# A nanobody against the toxin RelE

A lone tyrosine is the only aromatic residue in this site on the bacterial addiction module toxin RelE. It belongs to a helical surface of aliphatic and acidic side chains, bordered by a strand.

Target sequence: MLKTLILTPQAEKDLDDAYYWYETQNSGLGKDFVRCVDVKITSLLRAPKQHQVVYKSNIRRVLVNRFPFSIYYVELKDAISVFAILHQHRNPKAWKSRV

Starting nanobody: EVQLVESGGGLVQPGGSLRLSCAASGFPLIFKNLSWVRQAPGKGLEWIGTIDLNGNTNYNPSLKSLVTISRDNSKNTLYLQMNSLRAEDTATYYCAATNESSPPDFGDERYYWGQGTTVTVSS

Modelled complex:
């Protein structure tokens, strides 16, 4: 694994908010959500160009398994920056405003 | 409902070892930068070390040979292993989780802090 992960403060808050919400729905569901996010973050760190570009020439999106969430990221020179982890039905402005 | 709770403190003899735990509830520790700090009686906060979201550790150079920081994301828990303890290691030990990649600015309200666990090193 060659590139450093950056998780922006906004993406970290997204993860924390979703984790908390799922835990209030069912104990352990937030843990499952985070595990599914981790699987996809591992995937994008190994092969960052395998996922679809969705905005400008460089913003990519990957779907989280089992959960209706998407991870938005950009490949930088020496790092991969995850800047949003949001429900698929959120207004795109929610993540576009961060780039 | 968001908490960090340290445990594992207590009385230990000089030369002893101790492992402190810091359990998070209400938020996941994975992908966070995590730090241990301590405060000896009547002293300011002293940074012990940090483990970042990529797993890299950085330690206070004066403590580097005596401490090891690790985490277990599946248990949502951060650990501090301390060896060869001395009377000067008597302190309250705090864990911190932050949204930022640099060592924490002590007193910054945006850091999540535990309530502390006390370690006393005495014969």
């Amino acid at each position: 694994m060659l590139k450093t992960l950056i998780l922006t403060p906004q993406a970290e808050k997204d993860l924390d908010d979703a984790y908390y919400w799922y835990e209030t729905q069912n104990s352990g569901l937030g843990k499952d959500f985070v595990r599914c996010v981790d699987v996809k973050i591992t995937s994008l760190l190994r092969a960052p160009k395998q996922h679809q570009v969705v905005y400008k020439s460089n913003i990519r999106r990957v779907l989280v398994n089992r959960f209706p969430f998407s991870i938005y990221y950009v490949e930088l020179k020496d790092a991969i920056s995850v800047f949003a982890i949001l429900h698929q039905h959120r207004n795109p402005k929610a993540w576009k405003s961060r780039v | 409902e968001v908490q960090l709770v340290e445990s594992g403190g207590g009385l230990v003899q000089p030369g002893g070892s101790l492992r402190l735990s810091c359990a998070a509830s209400g938020f996941p520790l994975i992908f966070k930068n995590l730090s241990w700090v301590r405060q000896a009686p009547g002293k300011g906060l002293e940074w012990i070390g940090t483990i970042d979201l990529n797993g890299n550790t950085n330690y206070n150079p004066s403590l580097k040979s005596l401490v090891t920081i690790s985490r277990d994301n599946s248990k949502n828990t951060l650990y501090l292993q301390m060896n060869s303890l001395r009377a000067e290691d008597t302190a309250t030990y705090y864990c911190a989780a932050t949204n930022e990649s640099s060592p924490p600015d002590f007193g910054d309200e945006r850091y999540y802090w535990g309530q502390g666990t006390t370690v006393t090193v005495s014969s």

All structures and outcomes here are computed rather than measured, and real binding may differ. Residues are numbered sequentially along each chain, without an antibody scheme.

In the starting binder, CDR1 sets P28, I30 and F31 against the target's helices, with P28 touching that tyrosine, Y19. Binder K32 forms salt bridges with target E12 and D16. From CDR2, L53 and N54 meet the strand, while N99 of CDR3 rests on target E12. This design is the first lead.

## 1. Mutant F31D+T98L

With F31D+T98L, predicted binding gets far worse. In the current lead, binder F31 lies against target L5, L7, L15, D38 and I41, while binder T98 only grazes E12. The mutant cannot be placed reliably. A carboxylate among leucines, near an acid, is a likely cause, though T98L may contribute.

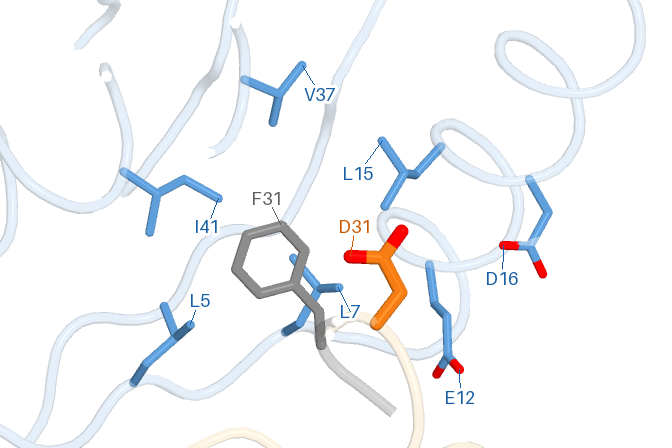
F31D overlaid on the earlier pose, with the old side chain gray, the new one orange and target residues, including L7, L15 and I41, blue. Only one of the repeated predictions is pictured each time, with dashes for its possible hydrogen bonds; the description keeps to bonds found in a majority of the models.

## 2. Mutant F31R+L53Y

The binder bearing F31R+L53Y is predicted to stick far less well than the current lead. Arginine brings charge to the largely nonpolar surface that binder F31 covers, and tyrosine enlarges the CDR2 residue touching target L5. No dependable pose emerges, and this pair alone cannot apportion the loss.

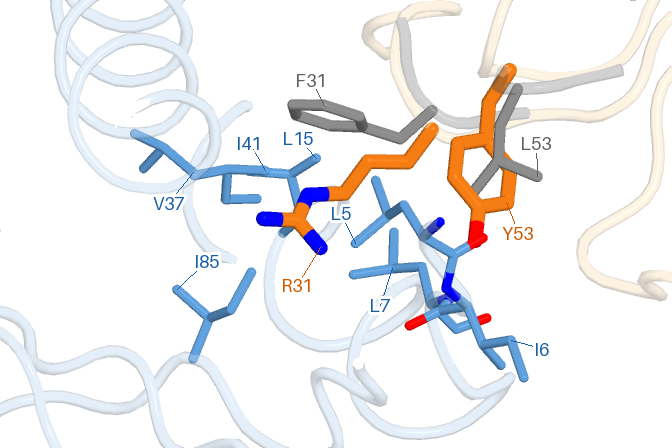
F31R+L53Y overlaid on the earlier pose, near target L5, L7, L15 and I41.

## 3. Mutant G26N+N99L

Assuming the binder acquires G26N+N99L, the complex is expected to be less stable. G26 in CDR1 brushes target Y19 and Y20, and binder N99 lies on E12; their replacements have no reliable placement. Losing glycine may restrict the loop, or leucine may be a poor neighbour for the target's glutamate.

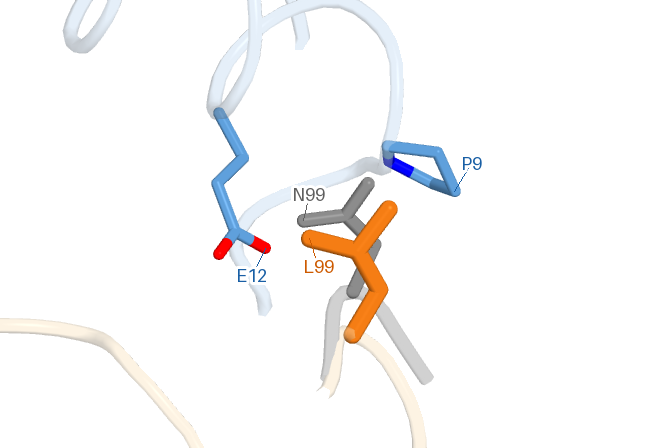
N99L beside target P9 and E12.

## 4. Mutant L29F+F106R

For the L29F+F106R mutant, the computed strength of binding grows. Neither position, in CDR1 and CDR3 respectively, touches the target consistently before or after. Elsewhere, binder F31 trades target L5 for V34 and V37, binder L53 gains L7, and binder P28 loses D16.

The edits may reseat the loops indirectly, but neither can be credited alone. Both are carried forward in the current lead.

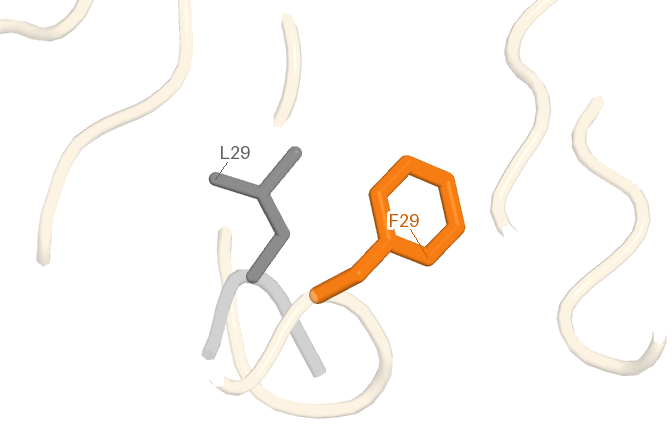
L29F, with no target residue close enough to draw.

## 5. Mutant S101I

When it comes to S101I, modelled binding gets far worse. S101 in CDR3 has no persistent target partner, and the mutant's pose is uncertain, so contacts do not explain the loss. Perhaps a bulky, branched side chain disturbs the loop's shape.

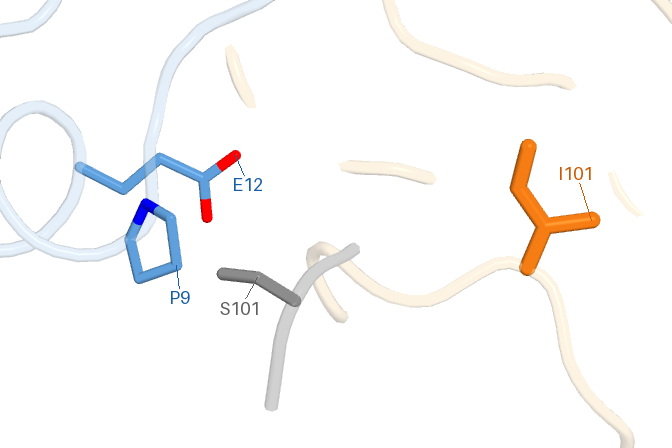
S101I overlaid on the earlier pose, near target P9 and E12.

## 6. Mutant P28H+R110K

The binder bearing P28H+R110K is expected to hold the target far more weakly than the current lead. Binder P28 nestles against target L15, Y19 and V34, whereas R110 in CDR3 makes no lasting contact. The mutant has no trustworthy pose. Exchanging a compact, rigid ring for polar histidine is the likelier problem, although the edits are not separated.

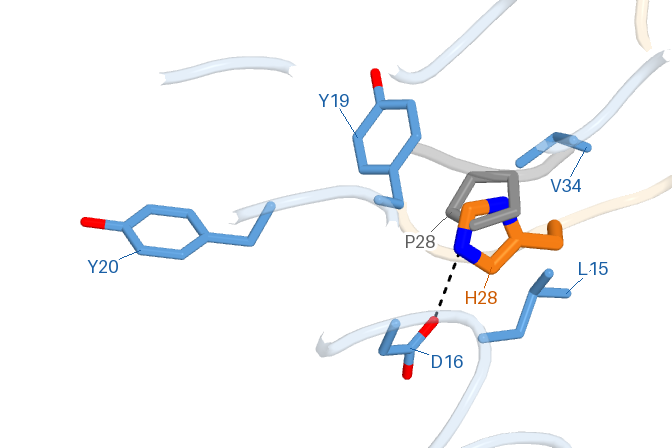
P28H among target L15, D16, Y19, Y20 and V34.

## 7. Mutant F31Y+N99H

If the binder acquires F31Y+N99H, the predicted complex is far less stable. Binder Y31 hydrogen-bonds to target D38 and touches L5, L7, L15 and I41, but gives up V34 and V37. Binder H99 loses the contact with E12, binder L53 leaves L7, and binder P28 regains D16. The new hydrogen bond apparently cannot repay the lost packing, though either edit could be responsible.

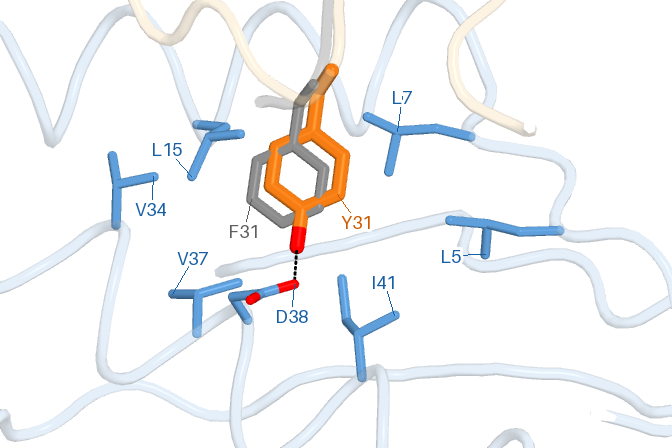
F31Y among target L5, L7, L15, V34, V37, D38 and I41.

## 8. Mutant K32R+N54R

For K32R+N54R, predicted binding strength shrinks sharply. In the current lead, binder K32 pairs with target D16, and binder N54 hydrogen-bonds to the backbone of target L5. The mutant's contacts are unresolved. K32R preserves charge, so suspicion falls more on N54R, whose long side chain may not fit where a short amide meets the strand.

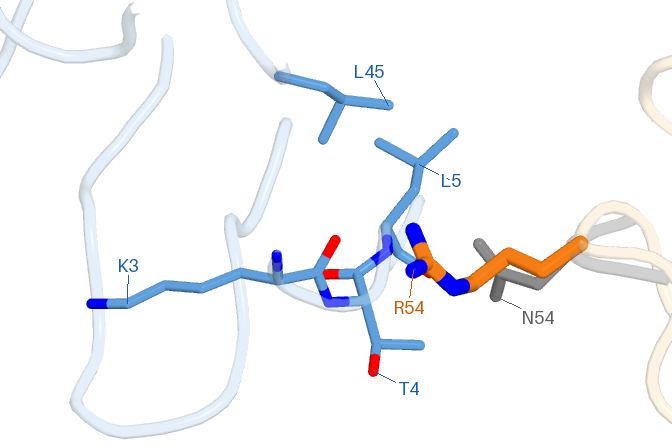
N54R overlaid on the earlier pose, near target K3, T4, L5 and L45.

## 9. Mutant P28I

With P28I, computed binding gets far worse. Isoleucine could in principle suit target L15, Y19 and V34, which the proline touches, yet no convincing pose results. This single edit suggests that nonpolar character is insufficient here: proline's shape, or its restraint of the CDR1 backbone, probably matters.

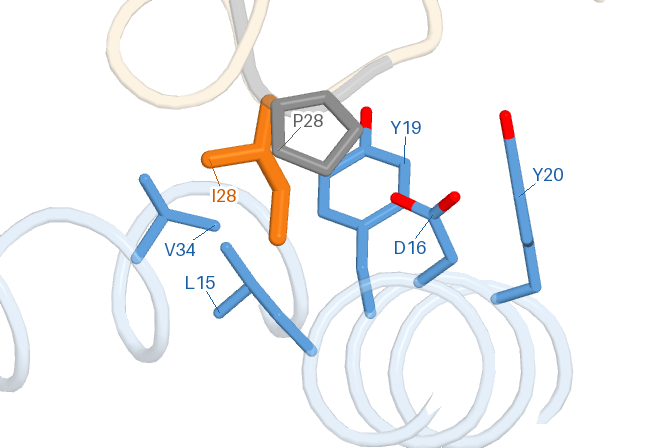
P28I overlaid on the earlier pose, near target L15, Y19 and V34.

## 10. Mutant F31Y+E100Y

The binder bearing F31Y+E100Y is predicted to stick less well than the current lead. Binder Y31 again hydrogen-bonds to target D38 and loses V37, and binder L53 again leaves L7. In CDR3, where E100 has no regular partner, Y100 reaches target L7 and bonds through its own backbone to E12. Binder S101 adds hydrogen bonds to E12 too.

These additions yield no net gain. Both Y31 mutants lose ground, which hints that the hydroxyl shifts the ring unfavorably, although neither isolates it.

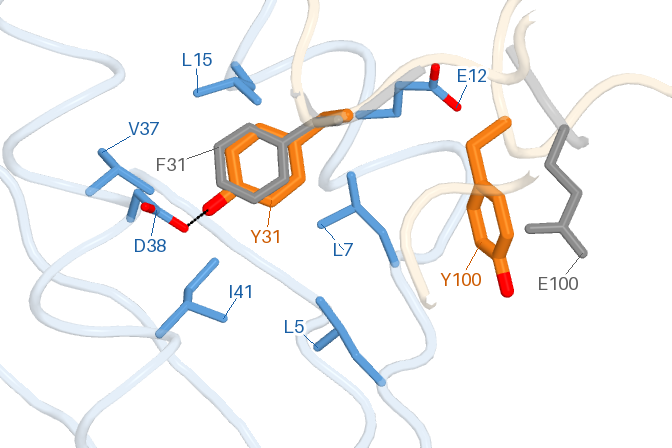
F31Y+E100Y with target L7, E12, L15, D38 and I41.

## 11. Mutant F31L

Assuming the binder acquires F31L, the complex is expected to be far less stable. Binder F31 spans target L7, L15, V34, V37, D38 and I41; with leucine, the binder finds no well-defined position. Leucine is also hydrophobic, so the pocket seems to need the reach and flat face of the phenyl ring.

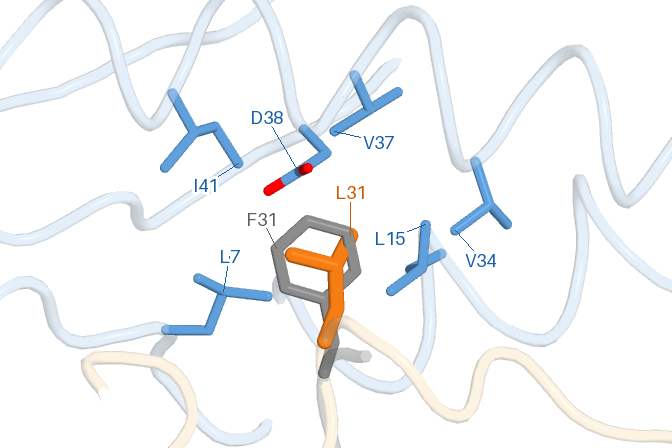
F31L among target L7, L15, V34, V37, D38 and I41.

## 12. Mutant I30V+L53Y

For the I30V+L53Y mutant, modelled binding strength grows. Binder I30 rests on target V34 and D38, which the shorter V30 only skims. Binder Y53 keeps leucine's contacts with target L5 and L7 and adds a hydrogen bond to the L7 backbone.

Adding a bond while keeping the packing is a plausible benefit, though I30V may also help. The result points to F31R as the main liability in mutant 2. Both I30V and L53Y join the current lead.

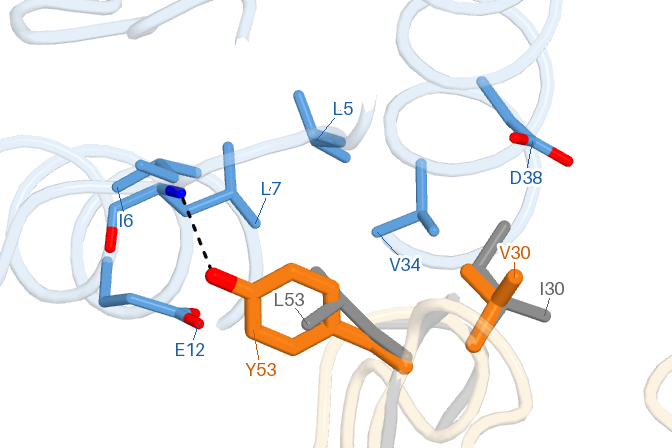
I30V+L53Y with target L5, I6, L7, V34 and D38.

## 13. Mutant T98S

When it comes to T98S, predicted binding gets better. This CDR3 position has no sustained target contact with either side chain, so contacts offer no explanation. Removing a methyl group while keeping the hydroxyl may let the loop settle more easily. The current lead takes on T98S.

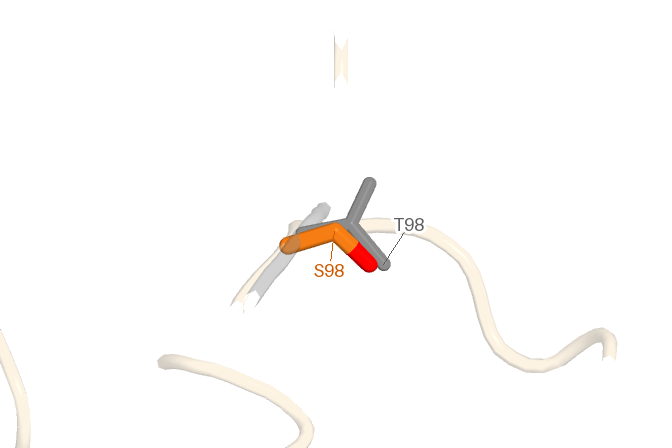
T98S, with no target residue near enough to show.

## 14. Mutant P28M+K32G

The binder bearing P28M+K32G is expected to grip far more weakly than the current lead. The edits remove both the proline lying on target Y19 and V34 and the salt bridge to target D16, and no credible pose remains. Both also make CDR1 more flexible, which may compound the loss.

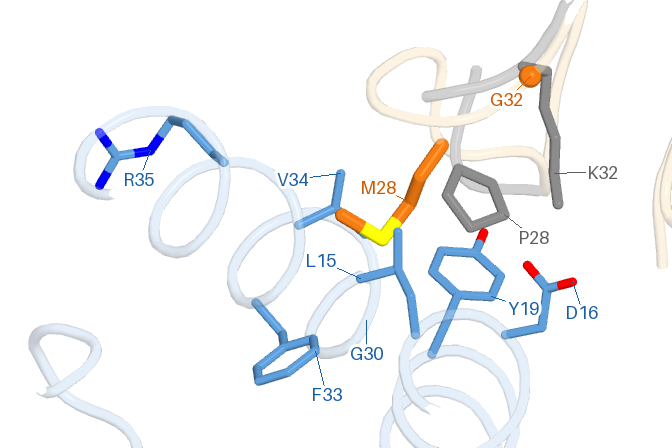
P28M+K32G overlaid on the earlier pose, near target L15, D16, Y19 and V34.

## 15. Mutant N99D

Once the binder acquires N99D, the modelled complex is far less stable. In the current lead, binder N99 touches target E12 and hydrogen-bonds to D16. Aspartate has nearly the same shape, but its charged side chain cannot donate that bond. The mutant's placement is uncertain, and repulsion from the two target acids is a reasonable inference.

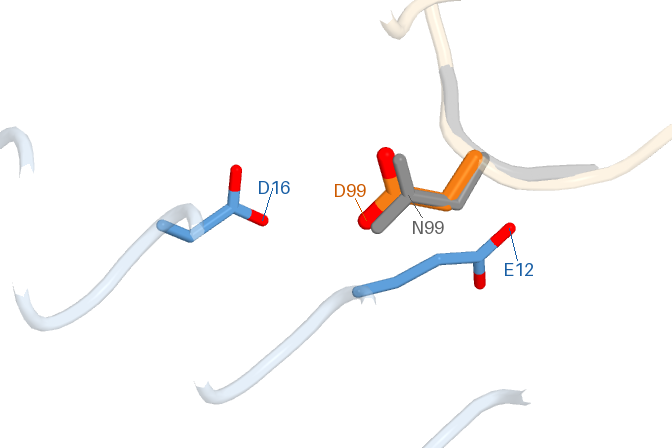
N99D overlaid on the earlier pose, beside target E12 and D16.

## 16. Mutant N54D

For N54D, predicted binding strength falls steeply. Binder N54 lies against target L5 and hydrogen-bonds to its backbone, whereas the mutant gives no reliable arrangement. If the amide donates to a backbone carbonyl, aspartate would leave two acceptors facing each other.

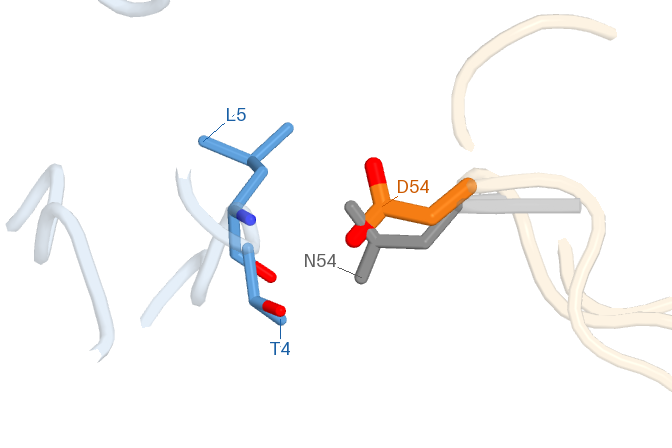
N54D overlaid on the earlier pose, beside target T4 and L5.

## 17. Mutant F31L+N54R

With F31L+N54R, computed binding gets far worse. The binder gives up both the ring in the hydrophobic pocket and the amide bonded to target L5, and its new contacts cannot be assigned. F31L alone is very damaging in mutant 11, so this pair says little about N54R itself.

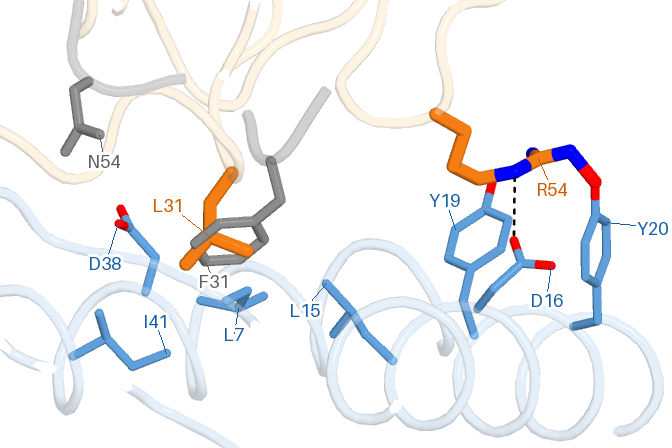
F31L+N54R with target L7, L15, D16, Y19, D38 and I41.

## What the target wants from a binder

The best design is mutant 13, which carries L29F+I30V+L53Y+T98S+F106R relative to the start. It is predicted to bind far better than the starting nanobody, with a confidently modelled interface.

Final sequence: EVQLVESGGGLVQPGGSLRLSCAASGFPFVFKNLSWVRQAPGKGLEWIGTIDYNGNTNYNPSLKSLVTISRDNSKNTLYLQMNSLRAEDTATYYCAASNESSPPDRGDERYYWGQGTTVTVSS

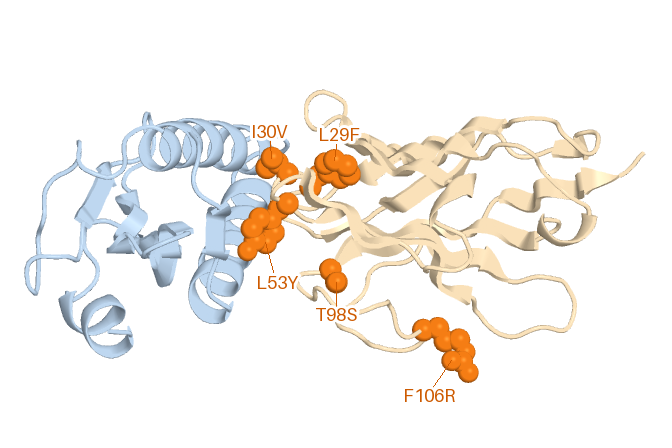
The final complex, with the target pale blue, the binder pale orange and side chains that differ from the start as orange spheres.

On the helical surface, the predictions favor phenylalanine at binder position 31, reaching from target L7 to L15, V34, V37, D38 and I41. They also favor proline at binder position 28, against target Y19 and V34, while the backbone of binder F27 hydrogen-bonds to Y19.

Along the strand, the preferred side chains combine packing with hydrogen bonds to the target's backbone: binder Y53 at L7 and binder N54 at L5. The target's acids are met by donors, with binder K32 forming a salt bridge to D16 and binder N99 engaging both E12 and D16.

The predictions argue against leucine at binder position 31, isoleucine at 28 or 101, and aspartate at 54 or 99. Charge or a hydroxyl at 31, arginine at 54 and replacement of K32 also look unfavorable, on the weaker evidence of paired edits. They favor keeping the phenyl ring, proline, lysine and both amides in place, and varying the surrounding loop residues with care, since even those without a steady target contact can move predicted binding either way.